Designing an antibody Fv against a molybdopterin synthase subunit

The target was the molybdopterin synthase sulfur carrier subunit from Hyphomicrobiales: MKIIFFAKIREIIGKEEENIAFPENVRTVNDMLSFLKEYNKIYYNVFENYDFLIACDEELVDMDYNISKTKEIAIFPPVTGG

The starting Fv had a heavy chain (HC) and a light chain (LC), each numbered sequentially: VH: QVQLQQSGPGLVKPSGTLSLTCAVSGASVSSDAYHSWVRQSPGRGLEWIGGIHLTKFTSYSPSLKSRVTMSVDQPKNQFSLHLTSVTAADTAVYYCARYWEDGSYWGQGTLVTVSS VL: DIQLTQSPSSLSVSVGDRVTITCRASQAIRNRFAWYQQKPGKAPKLLLYAGSKLQSGVPSRFSGSGSGTDFTLTISSLQPEDFATYYCQHVNHKPFFGGGTKVEIK

Backbone model:
């Protein structure tokens, strides 16, 4: 799975992308976020303390979206309320 | 100063395609911004149609998703709305909007009437 | 999807009154919440973002509060230019608007 970070999220994480092979039990966006929080303390900080949006293969999705066939995930902040 | 200028026909025949363009001046359409279309039927509230984050990450209103496309034309510094198979229920004032950092910028509005 | 229910749908008020408008979300939400003002024939204008932060150029008589599911816009002393319709919005990947609240002169 290729994960791409943009804008403020990229700045905080300190890199543009991450390549991770998720276990079979990571099926939804929520599962992926939980996995990433355990994987790295920087990801824990970002996903706990900052607002973000998620796109799977260029379509914005909610937390229940199934990622089993997803090729790319983009993570970026919402613009203001904005 | 950022400004949004809308263009496109104000009259569309039933079953046709509604097409609107929003020209951005004073900023790049290819920045880290959110570009959106919102409509308002006569005497009614605001309805979010859809948006594009970062020129390519799209989201559309579920009620319109099967009929709507949005796109960015980076050379012309514009973004556009296409809504197919229109009916009288699509008659509304259409607004383009841009969100960047703490700013919200809106076009002037275009009344689009769906009529024979 | 998160639905927003605004109340009241309309208000009749006088200049100088304190005005309170409520927006209820169908699920608990984070601080990605906005308020807009719209006058007839004009595009909406952003008043507040991130729940309570004032947009540049918005008078300090406008304030926002709330958490979880209940969010409030307050106008501390209504001015003549504040007669308008107000909308809430939850800013997410499907940023739906509330139904609106029309603030009218009594």
């Amino acid at each position: 799975m290729k994960i791409i970070f943009f804008a403020k999220i990229r700045e905080i994480i300190g890199k543009e992308e991450e390549n991770i092979a998720f276990p079979e039990n990571v099926r939804t966006v929520n599962d992926m976020l939980s996995f990433l929080k355990e994987y790295n303390k920087i990801y824990y900080n970002v996903f706990e303390n900052y607002d973000f949006l998620i796109a799977c293969d260029e379509e914005l999705v909610d937390m229940d979206y199934n990622i089993s066939k997803t090729k790319e995930i983009a993570i970026f902040p919402p613009v203001t309320g904005g | 100063q950022v400004q949004l200028q809308q263009s496109g026909p104000g009259l569309v025949k039933p079953s046709g395609t509604l097409s609107l363009t929003c020209a951005v001046s004073g900023a790049s359409v290819s920045s880290d911004a959110y570009h959106s279309w919102v409509r308002q039927s006569p005497g009614r509230g605001l309805e979010w149609i859809g948006g594009i984050h970062l020129t390519k990450f799209t989201s559309y209103s579920p009620s319109l998703k099967s009929r709507v496309t949005m796109s960015v034309d980076q050379p012309k510094n514009q973004f556009s709305l296409h809504l197919t198979s229109v009916t009288a229920a699509d008659t509304a004032v259409y607004y383009c909007a841009r969100y960047w950092e703490d700013g919200s910028y809106w076009g002037q509005g275009t009344l689009v009437t769906v009529s024979s | 999807d998160i639905q927003l229910t605004q109340s009241p749908s309309s208000l009749s008020v006088s200049v100088g009154d304190r005005v309170t408008i409520t927006c209820r979300a169908s699920q608990a939400i984070r601080n990605r919440f906005a308020w807009y003002q719209q006058k007839p024939g004009k595009a909406p204008k952003l008043l507040l973002y991130a729940g309570s932060k004032l947009q540049s150029g918005v008078p300090s008589r406008f304030s926002g509060s709330g958490s979880g599911t209940d969010f409030t816009l307050t106008i501390s002393s209504l001015q003549p230019e504040d007669f308008a319709t107000y909308y809430c919005q939850h800013v997410n990947h499907k940023p739906f608007f509330g139904g609106g609240t029309k603030v009218e002169i009594k």

No experiment stands behind these structures or outcomes; all were computed predictions.

The first variant put tyrosine in place of HC His53 and phenylalanine in place of HC Tyr99. Predicted binding was weaker. Position 53 traded target Leu60 for Val79, while position 99, which had rested against target Val79 and Gly81, now only brushed that C-terminal tail.

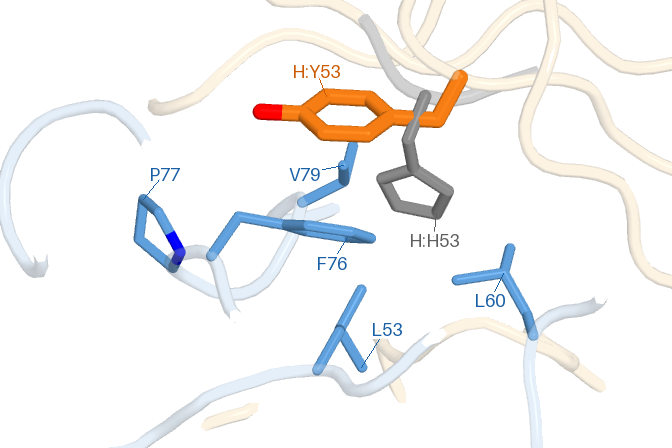
Tyrosine (orange) in place of HC His53 (gray), with target residues including Leu60, Phe76 and Val79 in blue. Only one of the repeated predictions is pictured each time, with dashes for its possible hydrogen bonds; the text counts only contacts that most of the models share.

Next came phenylalanine in place of HC Leu54, and the predicted effect was strongly negative. Leucine had lain against target Phe6 and Phe76. The pose shifted and the ring met target Val79 instead, suggesting that the larger side chain did not fit this setting.

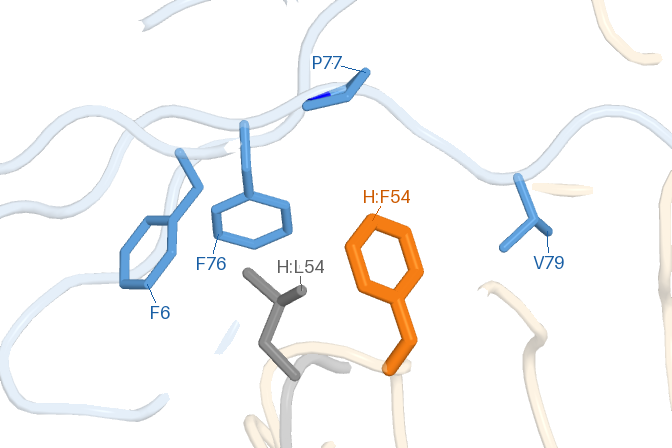
Phenylalanine in place of HC Leu54, with target Phe6, Phe76 and Val79.

Tyrosine in place of HC His53, tried alone, reduced predicted binding. It reached target Val79 and hydrogen-bonded to the Pro77 backbone, but gave up Leu60. HC Leu54 also lost target Phe76, so the gains may have cost too much hydrophobic packing.

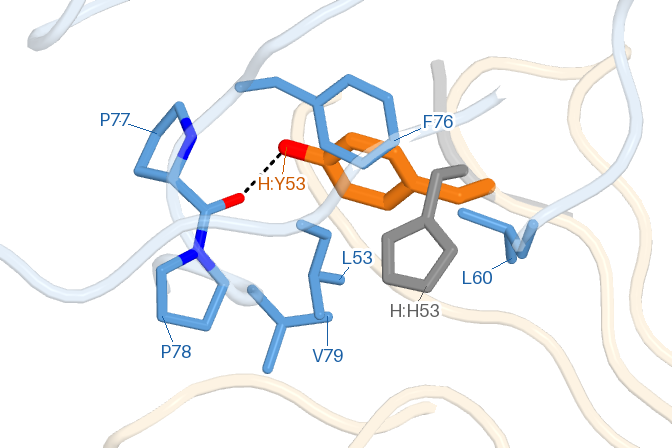
Tyrosine in place of HC His53, with target Leu60, Phe76, Pro77 and Val79.

With phenylalanine in place of HC Leu54 and asparagine in place of HC Glu101, predicted binding was much weaker. The original residues had engaged target Phe6, Phe76 and Thr80, but the variant could not be placed reliably, leaving no contacts to interpret. The starting design remained the current lead.

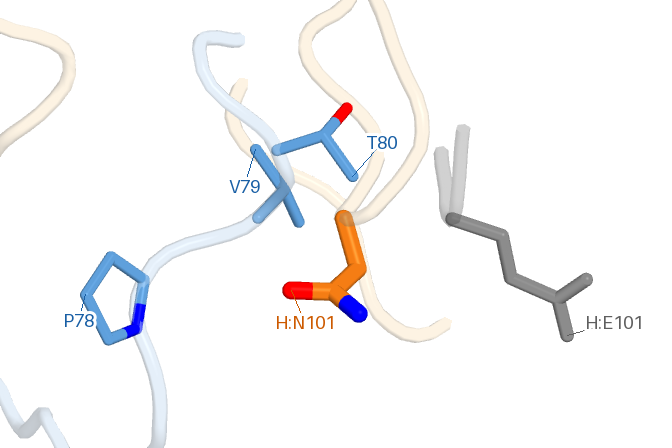
Asparagine in place of HC Glu101, overlaid on the earlier pose, with target Pro78, Val79 and Thr80.

Another variant combined tyrosine in place of HC His53 with glycine in place of both HC Tyr99 and LC Tyr49. The modelled interface improved, and all three were carried forward. HC Tyr53 kept target Leu60 and Phe76, added Leu53, Pro78 and Val79, and hydrogen-bonded to the Val79 backbone. HC Ser36 and HC Ser104 gained bonds to the backbone of target Gly82 and Gly81, respectively. Removing two rings plausibly let the tail settle between the chains, giving the tyrosine a fit it had lacked alone, though neither glycine was tested separately.

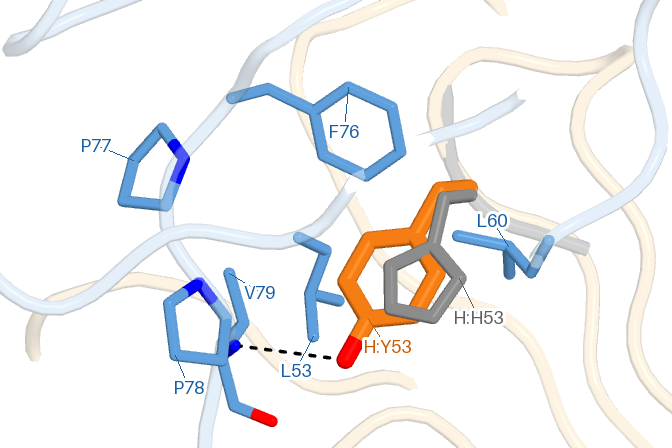
Tyrosine in place of HC His53, with target Leu53, Leu60, Phe76, Pro78 and Val79.

The current lead then received threonine in place of HC Ser36, valine in place of HC Tyr53 and asparagine in place of LC Gln89. Predicted binding fell sharply. Valine retained only target Phe76, and the other two positions lost their hydrogen bonds to target Gly82. Even conservative substitutions can spoil the reach or angle that such bonds need.

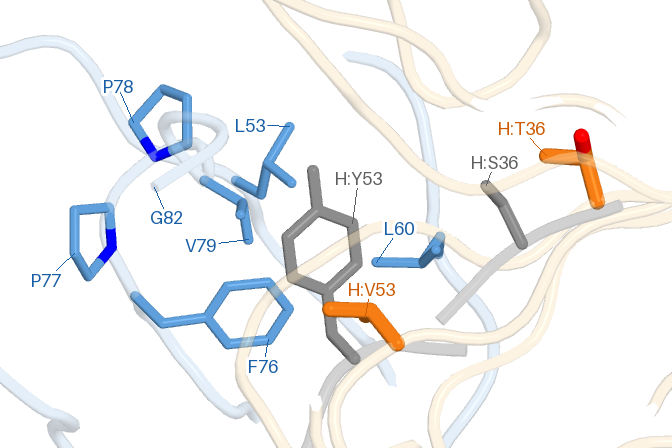
Valine in place of HC Tyr53 and threonine in place of HC Ser36, with target Phe76, Val79 and Gly82.

Leucine in place of HC Thr58, methionine in place of HC Ser59 and tyrosine in place of HC Glu101 made the modelled interface deteriorate badly. Methionine still met target Leu60, and the new tyrosine found no steady partner. Position 58 lost its backbone pairing with target Glu58 and Leu60, which may have kept the loop aligned.

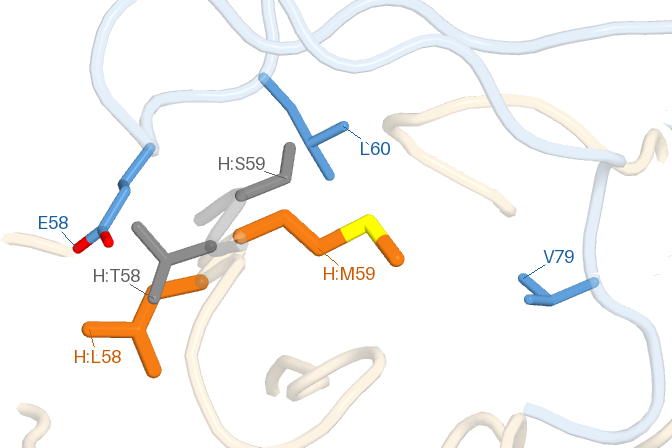
Leucine in place of HC Thr58 and methionine in place of HC Ser59, with target Glu58 and Leu60.

Then came glutamine in place of HC Ser36, aspartate in place of HC Tyr53 and histidine in place of HC Glu101. The predicted effect was severely negative, and no dependable pose emerged. A carboxylate would probably suit the tyrosine's hydrophobic surroundings poorly, and glutamine might crowd target Gly82, but both ideas were conjecture.

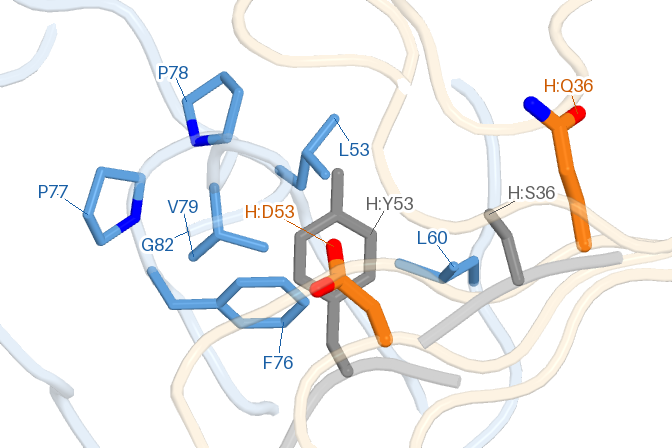
Aspartate in place of HC Tyr53 and glutamine in place of HC Ser36, with target Leu53, Phe76 and Gly82.

Glutamate in place of HC Tyr53, tyrosine in place of HC Phe57 and asparagine in place of LC Arg32 together weakened predicted binding. The ring at 57 kept its partners, but position 53 lost target Leu60, Pro78 and Val79. At LC position 32, a salt bridge to target Asp51 became a hydrogen bond.

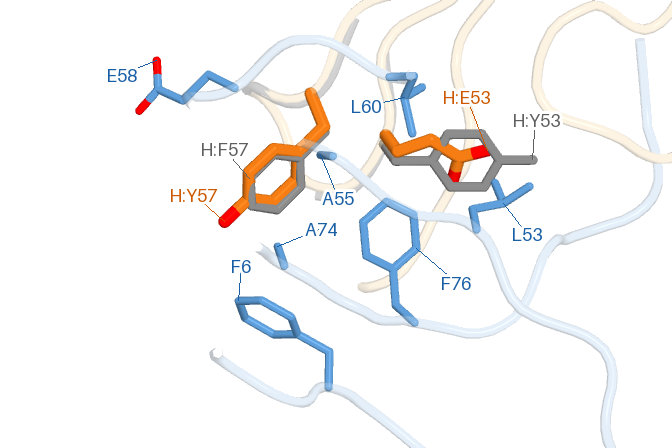
Tyrosine in place of HC Phe57 and glutamate in place of HC Tyr53, with target Phe6, Leu53 and Phe76.

Glutamate in place of HC Trp100 strengthened predicted binding and joined the current lead. Both side chains merely grazed target Val79 and Thr80. LC Tyr36 gained packing against target Gly81, but the contacts offered little further explanation.

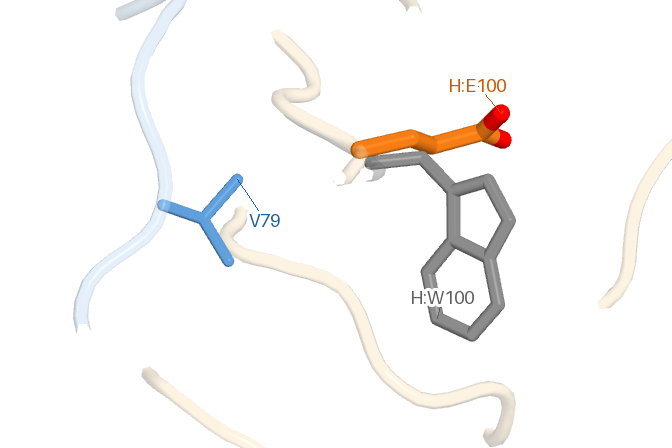
Glutamate in place of HC Trp100, with target Val79.

For lysine in place of LC His93, the predicted effect was negative. Both residues touched target Leu60, Val61 and Asp62, and a hydrogen bond to Asp62 became a salt bridge. Perhaps the compact ring suited this partly hydrophobic spot better than a flexible, charged chain.

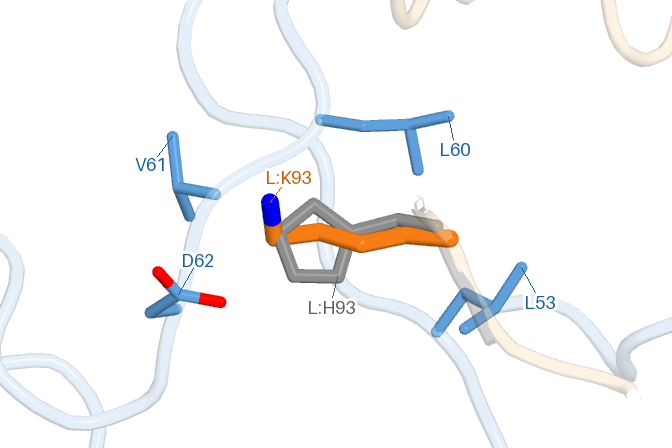
Lysine in place of LC His93, with target Leu60, Val61 and Asp62.

Arginine in place of HC Ser59, with leucine in place of LC Arg32, greatly reduced predicted binding. Position 59 exchanged packing against target Leu60 for a bond to the Glu58 backbone. The new leucine touched target Asp51 and Pro78 but offered the acid no countercharge, and HC Tyr53 lost its bond to target Val79.

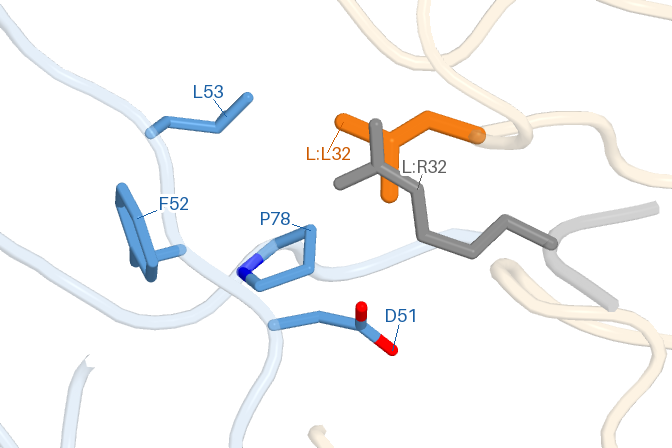
Leucine in place of LC Arg32, with target Asp51 and Pro78.

With phenylalanine in place of HC Leu54 and arginine in place of HC Lys56, predicted binding improved, and both entered the current lead. Lysine had simply leaned on target Glu58, whereas arginine's broad charged group bridged Glu58 and Glu72. This time the phenylalanine stayed against target Phe6 and Phe76. The arginine or the earlier substitutions may have helped accommodate it, but their contributions were not separated.

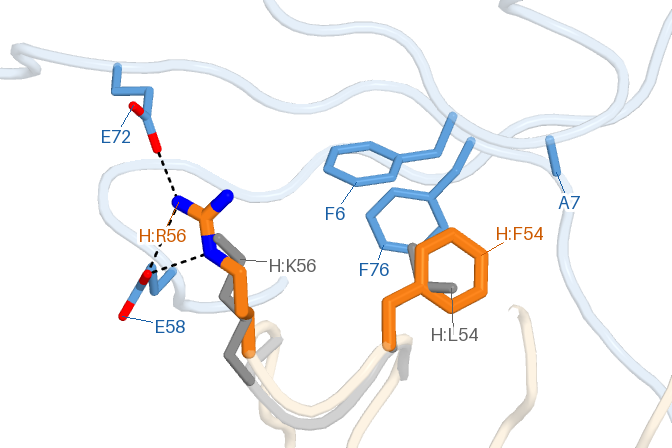
Phenylalanine in place of HC Leu54 and arginine in place of HC Lys56, with target Phe6, Glu58, Glu72 and Phe76.

The next variant had lysine in place of HC Arg56 and glycine in place of both HC Ser36 and HC Ser59. The modelled interface deteriorated. Lysine paired with target Glu58 but not Glu72, while the glycines gave up the bond to target Gly82 and most of the contact with Leu60. Any of these losses could have mattered.

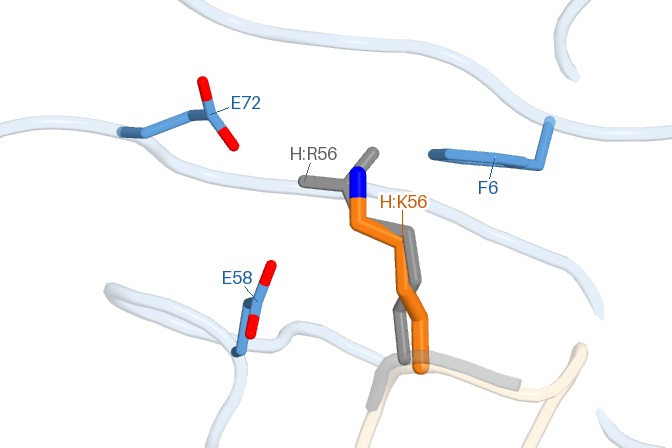
Lysine in place of HC Arg56, with target Glu58 and Glu72.

Isoleucine in place of LC Val91 and lysine in place of LC His93 left predicted binding weaker. Isoleucine added target Val79, while lysine formed a salt bridge to target Asp62 but lost Leu53. HC Tyr34 and HC Ser104 released the target's terminal glycines, hinting that extra bulk had displaced the tail.

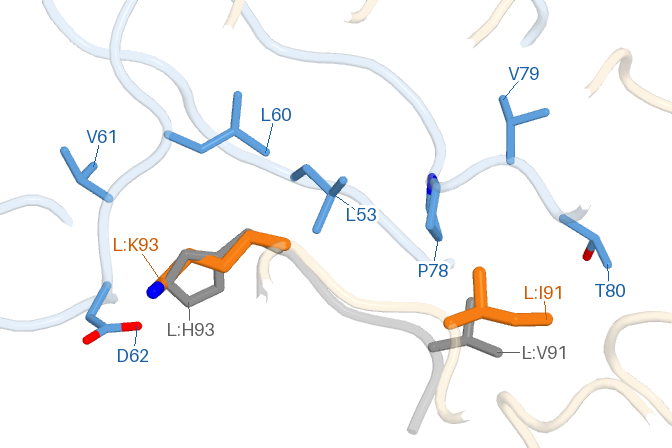
Isoleucine in place of LC Val91 and lysine in place of LC His93, with target Leu53, Asp62 and Val79.

With asparagine in place of HC Glu101, predicted binding was essentially unchanged, and the substitution was not kept. Either residue only skimmed target Val79, so this charge apparently mattered little.

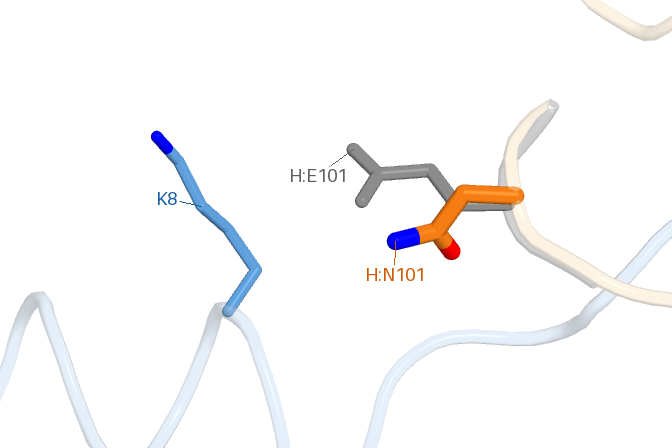
Asparagine in place of HC Glu101, with target Lys8.

Isoleucine in place of both HC Arg56 and LC Arg32, with arginine in place of LC Gly49, had a large negative predicted effect. The isoleucines found hydrophobic neighbours but sacrificed salt bridges to target Glu58, Glu72 and Asp51. The new arginine pressed against target Thr80, possibly crowding the tail.

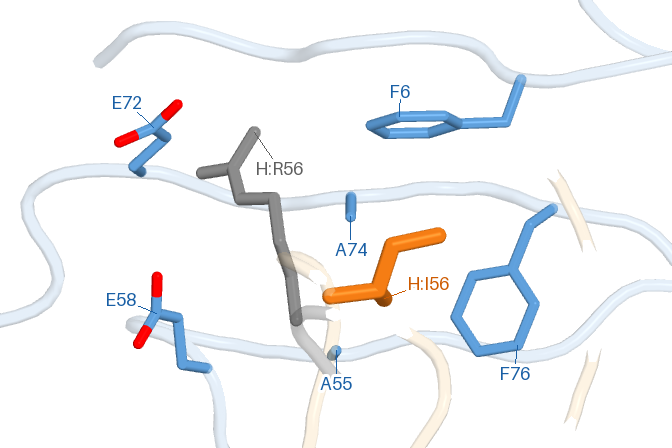
Isoleucine in place of HC Arg56, with target Phe6, Glu58, Glu72 and Phe76.

Lysine in place of LC His93 was also tried alone on this lead, and predicted binding was reduced. The salt bridge to target Asp62 formed again, but contact with Leu53 disappeared. As before, charge pairing seemed not to make up for histidine's fit.

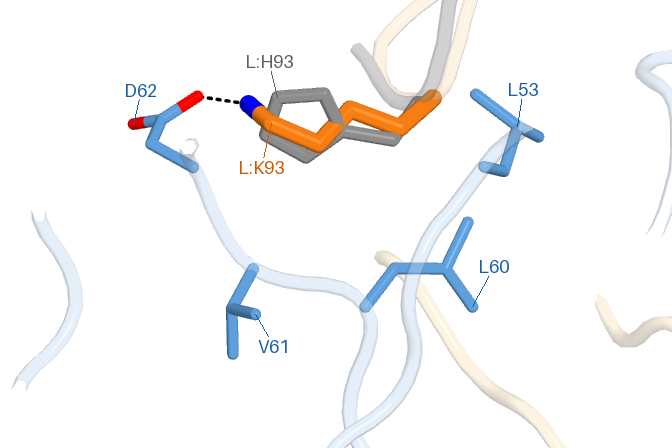
Lysine in place of LC His93, with target Leu53, Leu60, Val61 and Asp62.

The best design overall therefore carried HC Tyr53, Phe54, Arg56, Gly99 and Glu100, together with LC Gly49. Its interface was modelled with confidence, and its predicted binding was far stronger than at the start.

Its sequence was: VH: QVQLQQSGPGLVKPSGTLSLTCAVSGASVSSDAYHSWVRQSPGRGLEWIGGIYFTRFTSYSPSLKSRVTMSVDQPKNQFSLHLTSVTAADTAVYYCARGEEDGSYWGQGTLVTVSS VL: DIQLTQSPSSLSVSVGDRVTITCRASQAIRNRFAWYQQKPGKAPKLLLGAGSKLQSGVPSRFSGSGSGTDFTLTISSLQPEDFATYYCQHVNHKPFFGGGTKVEIK

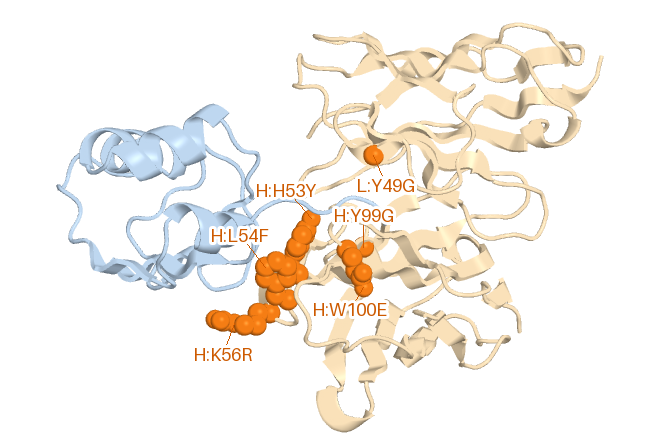
The final complex, with the target pale blue, the binder pale orange and the substituted side chains as orange spheres.

So what did this target want? The predictions favored aromatic residues at HC 53, 54 and 57 over the hydrophobic face around target Phe6, Leu60 and Phe76, with HC Thr58 pairing backbone to backbone beside a small HC Ser59. They favored positive charges at the acidic rim: HC Arg56 for target Glu58 and Glu72, HC Lys65 for target Glu59, and LC Arg30 and Arg32 for target Asp51. They also favored room for the target's tail, with glycines at HC 99 and LC 49, and hydrogen bonds to its backbone from HC Ser36, HC Ser104, LC Tyr36 and LC Gln89. Glutamate outperformed tryptophan at HC 100, for unclear reasons.

The predictions argued against lysine at LC 93 and, from combined substitutions only, against small or acidic residues at HC 53, removing the rim's arginines, or disturbing the tail's partners. Context mattered too: HC Tyr53 and HC Phe54 each weakened predicted binding when added alone to the starting design, yet both belonged to the best one.